The target is a VOC family protein from Robertmurraya.

Target sequence: MRVHHYGIEVKDMEKSISFYKKALHFQIEKKVKFMEEEIVFLRLEDVRLELFLGDHVNKVSHTHICFEVPCITEVLLRCKEYDYCIVEGPYELEIGWKTAFVTGPSNETIEFLQMSLR

Starting binder sequence: GAFDLALFMSALVFQARRKIRDNPGLTESDLDRAADEALRQADSPEERRIVIQVARLARERLREQRRRARQQ

All structures and binding effects described here are computed, and would need experiments to confirm them.

The first trial is M9R, in the binder's first helix, where Met9 lies against the target's Leu93, Trp97 and Thr99. The modelled interaction stays about as strong as with the starting design, which remains the baseline. Arginine keeps Leu93 and Trp97 and forms a salt bridge with target Glu94, but loses Thr99, so the new charge pair may just offset poorer packing.

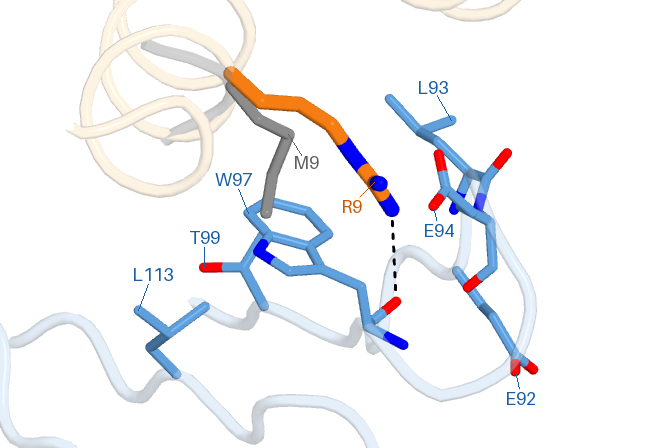
M9R near target Leu93, Glu94 and Trp97, with the old side chain in gray, the new one in orange and target residues in blue. Dashes in these pictures mark polar contacts in a single prediction; the discussion ignores those that don't recur across predictions.

Trial 2 is A16S/L57M. Binder Ala16, in the first helix, grazes target Phe34 and Met35, while Leu57, in the third, touches target Leu93. There is no real change in the modelled interaction, and neither mutation is kept. Serine is as peripheral as alanine, and methionine trades one hydrophobic neighbour for another, target Tyr91.

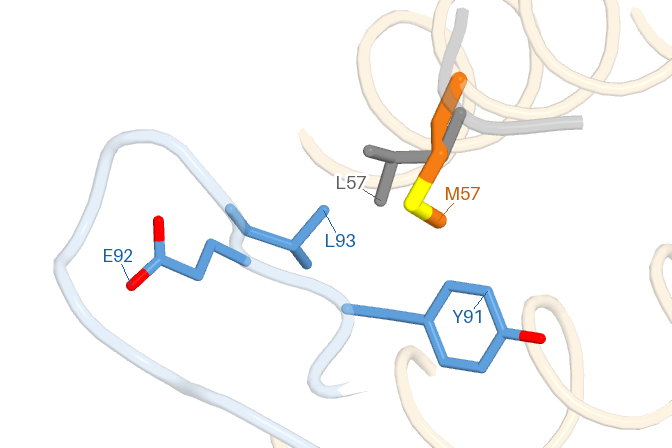
L57M with target Tyr91 and Leu93.

In trial 3, L7F/R61I, the binder gives up a first-helix leucine resting on target His5, Phe41 and Arg48, and a third-helix arginine paired with target Glu88. The modelled interaction holds level, so the baseline stands. Phe7 additionally reaches target His4, Leu49 and Glu50, and Ile61 meets target Tyr91. Losing the salt bridge and binder Asp4's hydrogen bond to target His4 may cancel these gains.

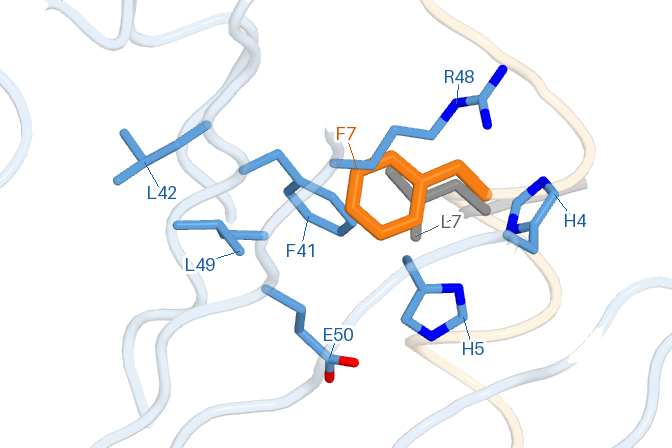
L7F among target His4, His5, Phe41 and Arg48.

Trial 4, E37Q, removes the charge from the binder's Glu37, a second-helix residue touching target Lys33. The modelled interaction is essentially unchanged and the mutation is dropped. Glutamine makes the same contact, suggesting that the charge matters little.

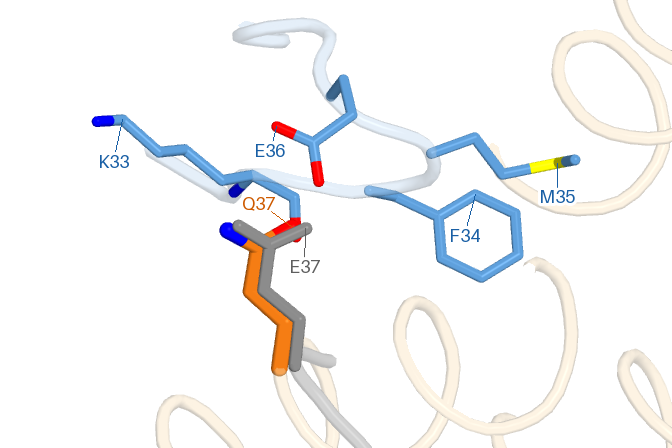
E37Q beside target Lys33 and Phe34.

Trial 5 is D43E, in the binder loop after the second helix, where Asp43 forms a salt bridge with target Lys30. The baseline stays, as the modelled interaction hardly moves. The longer acid makes the same bridge.

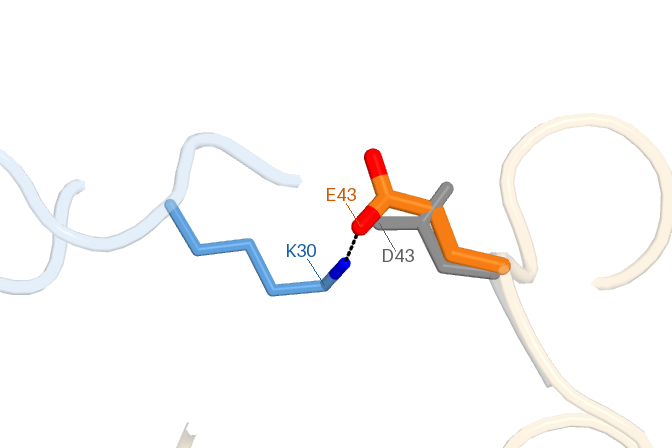
D43E with target Lys30.

Trial 6, E37A, cuts back the binder side chain that lies along target Lys33. This leaves the modelled interaction much as it was, and is not retained. Alanine has no lasting contact with the target, so this side chain seems dispensable.

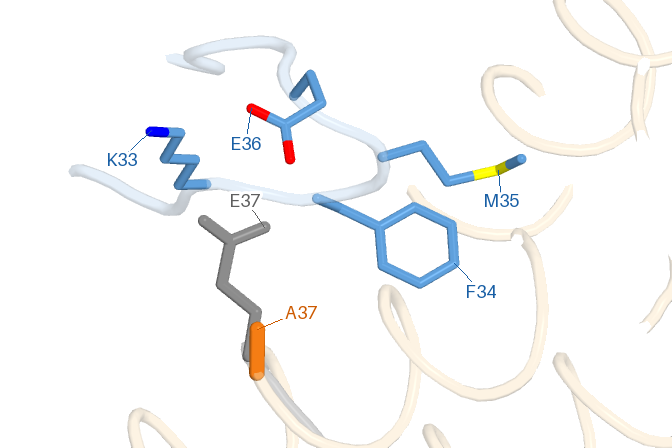
E37A near target Lys33 and Phe34.

Trial 7, M9F, puts a ring in place of the binder methionine that meets target Leu93, Trp97 and Thr99. The modelled interaction gets stronger, and this becomes the baseline. Phe9 keeps those neighbours and adds target Lys98 and Leu113. A broad, rigid, nonpolar side chain probably fills this largely hydrophobic patch better than a flexible one.

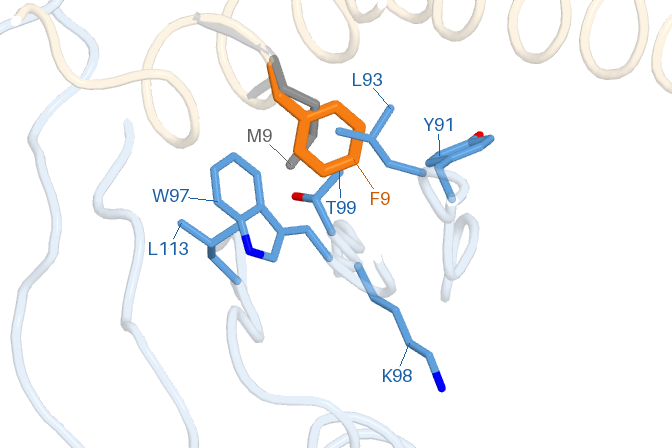
M9F among target Leu93, Trp97, Lys98, Thr99 and Leu113.

Trial 8 is A16S/R61I. In the baseline, binder Ala16 touches target Phe34 and binder Arg61 pairs with target Glu88. Together the mutations strengthen the modelled interaction, and both carry forward. Ser16 only brushes the target, Ile61 settles against target Tyr91, and binder Gln15 gains a hydrogen bond to target Glu50. Hydrophobic contact with the tyrosine may help, but neither mutation is isolated, and each appeared earlier in a pair that made no difference.

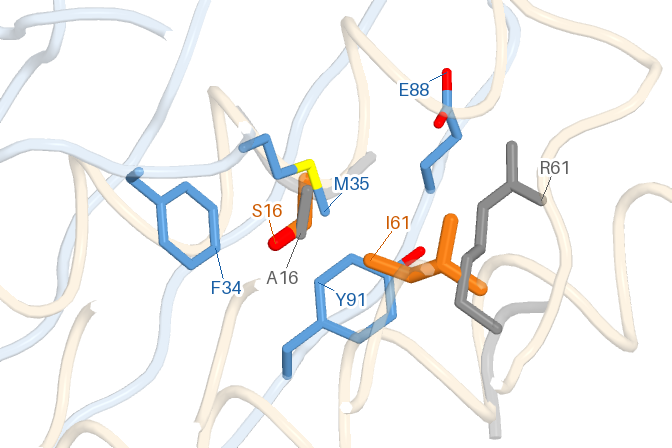
R61I and A16S with target Phe34, Met35, Glu88 and Tyr91.

Trial 9, L26M, changes a residue in the loop after the binder's first helix that currently has no persistent target contact. A stronger modelled interaction results, making this the baseline. Methionine has no persistent contact either, so the contacts do not explain the gain.

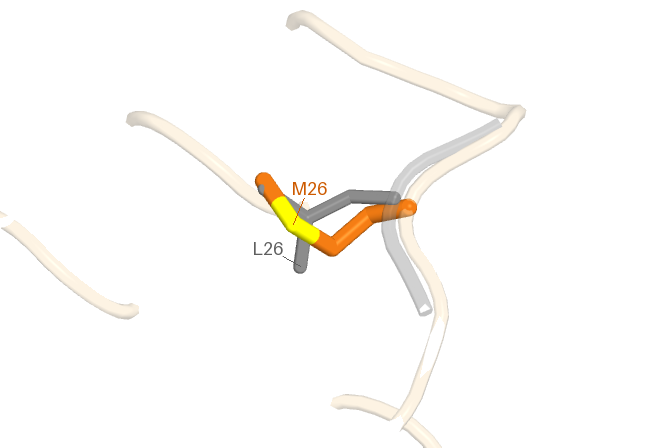
L26M, with no target residue close enough to be drawn.

Trial 10 applies D43E to this baseline, where binder Asp43 still pairs with target Lys30. The modelled interaction is about the same, and aspartate stays. The salt bridge again survives, so either acid appears to serve.

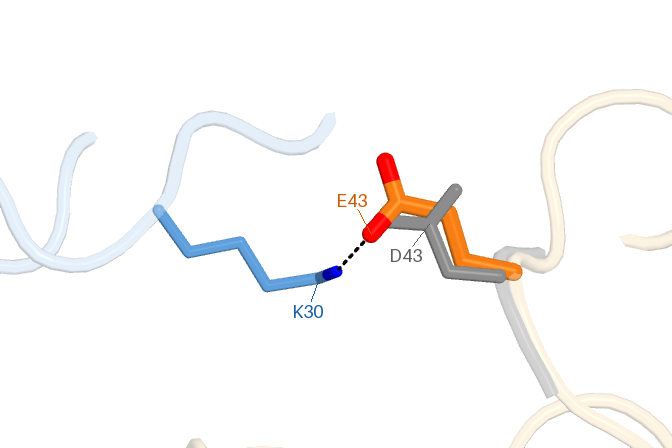
D43E beside target Lys30.

Trial 11, F9H, replaces the binder ring that sits among target Leu93, Trp97, Lys98, Thr99 and Leu113. The modelled interaction gets much weaker, and Phe9 is retained. Histidine holds only Leu93, and binder Gln53 loses its contact with target Glu94. Being smaller and more polar, histidine probably covers the patch poorly; even arginine, with its long aliphatic stem, reached Trp97.

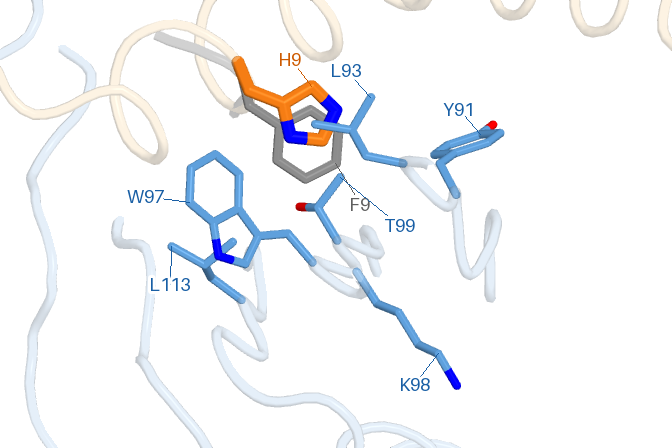
F9H with target Leu93, Trp97, Thr99 and Leu113.

Trial 12 is D4Y/D43E. Asp4, in the binder's opening loop, makes a hydrogen bond to target His4 and a salt bridge with target Arg48; Asp43 pairs with target Lys30. The pair weakens the modelled interaction and is discarded. Glu43 keeps its bridge, but Tyr4 abandons both partners for target Lys30 and Phe41, which binder Phe3 no longer touches. Since D43E alone was neutral, the tyrosine is the likely cause.

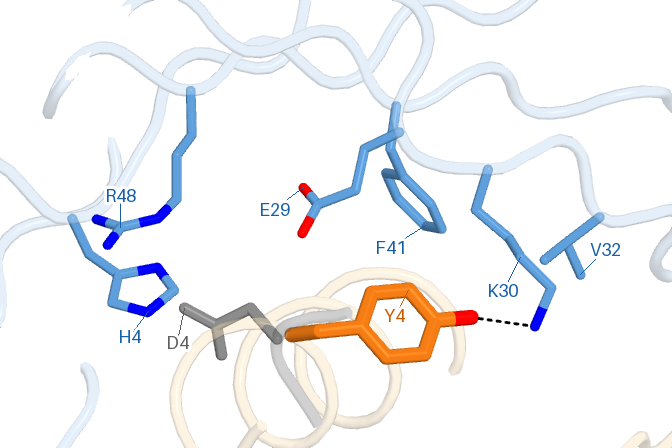
D4Y with target His4, Lys30, Phe41 and Arg48.

Trial 13, A38L/D43E, enlarges a second-helix alanine that touches target Phe34, along with the acid facing target Lys30. Here the modelled interaction gets stronger, and both mutations enter the baseline. Leu38 lies against Phe34, Glu43 preserves the bridge, and binder Met26 now reaches target Met35. With D43E neutral alone, the gain probably comes from leucine, which offers the aromatic ring more nonpolar surface.

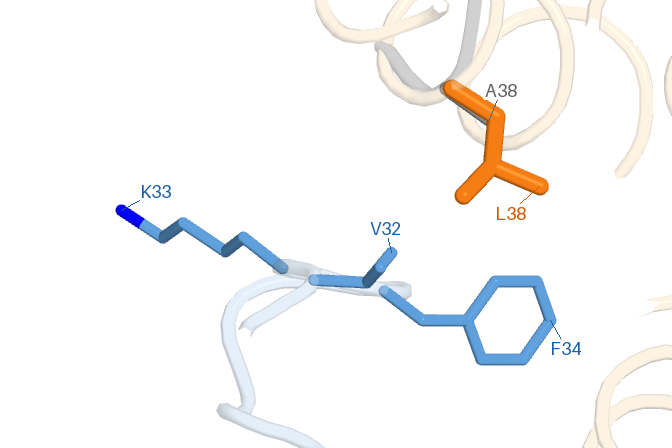
A38L near target Val32, Lys33 and Phe34.

Trial 14 is S16R/R21N, both in the binder's first helix. Ser16 skims target Phe34, and Arg21 forms a salt bridge with target Glu88 in this baseline. The modelled interaction weakens sharply, so neither is kept. Arg16 presses against Phe34, while Asn21 scarcely reaches Glu88. The lost bridge, a bulky charge beside the aromatic ring, or both could be responsible.

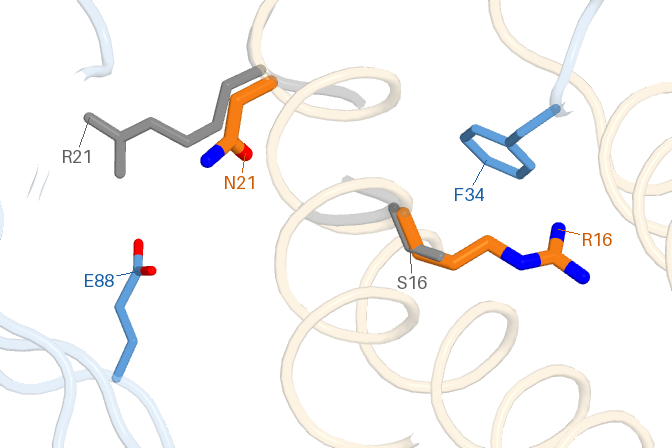
S16R and R21N with target Phe34 and Glu88.

Trial 15, L38K, puts a positive charge where binder Leu38 meets target Phe34. The result is a far weaker modelled interaction, and leucine stays. Lysine still touches Phe34 and adds a hydrogen bond to the backbone of target Lys33, but binder Gln15 loses target Glu50 and Phe52, and binder Val13 loses target Tyr91. A charge in this nonpolar spot may be costly and may unsettle the first helix.

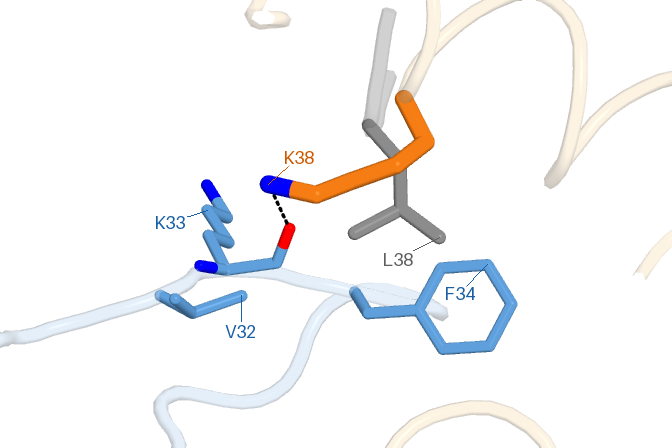
L38K near target Val32, Lys33 and Phe34.

Trial 16 is L7W/Q15H. Binder Leu7 rests on target His5, Phe41 and Arg48; binder Gln15 touches target Phe34, Ile39 and Phe52 and makes a hydrogen bond to target Glu50. Little changes in the modelled interaction, and the baseline is kept. His15 reproduces the glutamine's contacts, while Trp7 extends to target His4 and Leu49 and forms its own hydrogen bond to Glu50. As in trial 3, position 7 seems to accept a ring without evident benefit.

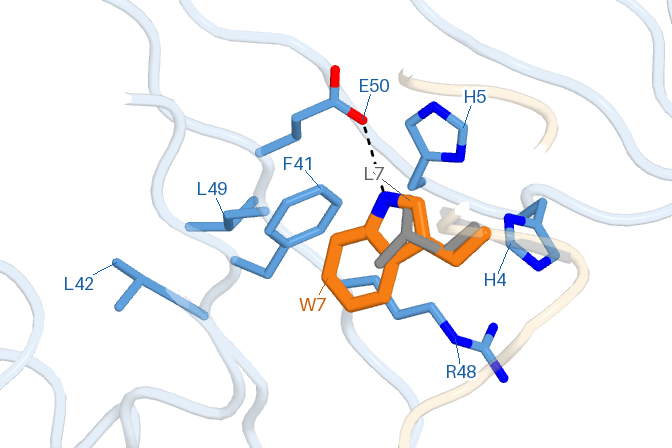
L7W among target His4, His5, Phe41, Arg48 and Glu50.

Trial 17 is D4S/R18Y. Binder Asp4 holds target His4 and Arg48, while Arg18, in the first helix, pairs with the target's Glu37 and lies against its Phe52 and His62. The modelled interaction becomes much weaker, and the pair is rejected. Ser4 makes only glancing contact with His4. Tyr18 keeps Phe52 and His62 and forms hydrogen bonds to target Glu9 and His56. These apparently cannot replace the lost salt bridges, though the damage cannot be assigned to one mutation.

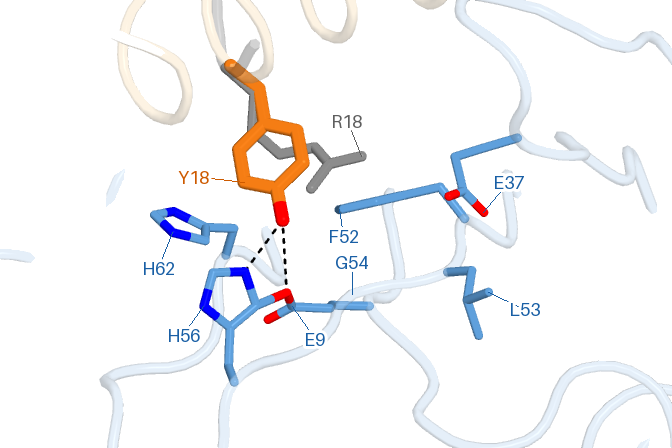
R18Y with target Glu9, Glu37, Phe52, His56 and His62.

Trial 18, D4N/Q53Y, neutralizes the binder acid that holds target His4 and Arg48. It also replaces third-helix Gln53, which touches target Leu93 and Glu94 and makes a hydrogen bond to the latter's backbone. The modelled interaction gets weaker, leaving the baseline in place. Tyr53 keeps both neighbours and a hydrogen bond to Glu94, whereas Asn4 only brushes its former partners. The missing charge is a plausible cause: every trial that replaces Asp4 fares worse, although each includes another mutation.

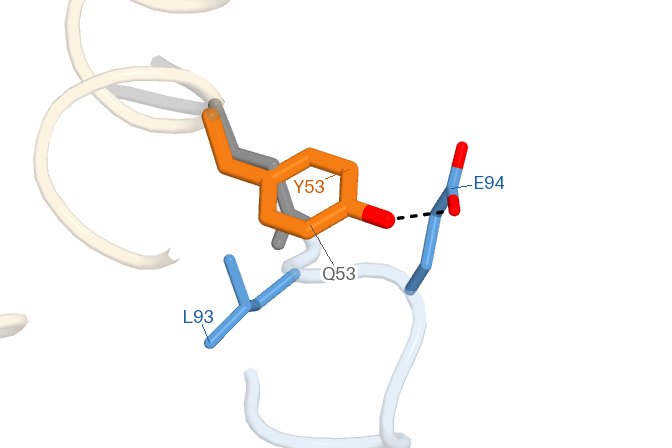
Q53Y beside target Leu93 and Glu94.

The best design is the one from trial 13, carrying M9F/A16S/L26M/A38L/D43E/R61I. Its modelled interaction is far stronger than that of the starting design, and its interface is predicted with confidence.

Final binder sequence: GAFDLALFFSALVFQSRRKIRDNPGMTESDLDRAADELLRQAESPEERRIVIQVARLAREILREQRRRARQQ

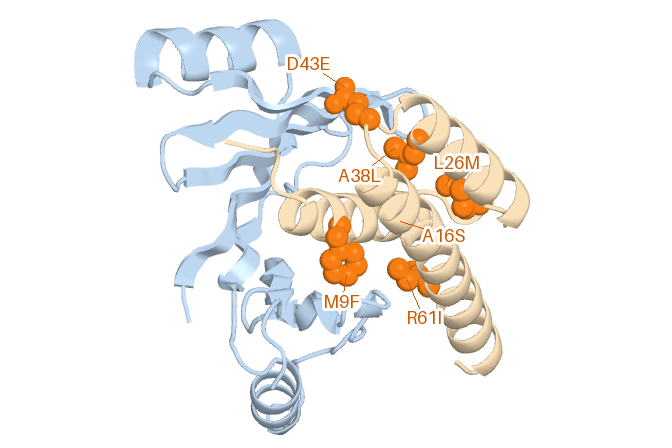
The final complex, with the target in pale blue, the binder in pale orange and side chains that differ from the start as orange spheres.

The predictions favor a binder that lays a largely hydrophobic helix across the target's strands, with Leu7, Val13, Phe14 and Gln15 covering the target's Phe41, Tyr91, Phe101 and Phe52. The clearest preferences are for phenylalanine at binder position 9, against target Leu93, Trp97 and Leu113, and leucine at 38, against target Phe34. Histidine at 9 and lysine at 38 are best avoided. Ile61 against target Tyr91 and Ser16 are favored only as a pair, and Met26 is favored for unclear reasons.

Around this core, the predictions favor keeping complementary charges: binder Asp4 for target Arg48, Arg18 for target Glu37, and Arg21 for target Glu88, although the evidence comes from paired mutations. A small residue at binder position 16 is the safer choice. Either acid at 43 suits target Lys30, binder position 37 is tolerant, and larger rings at 7 show no predicted advantage despite touching more of the target.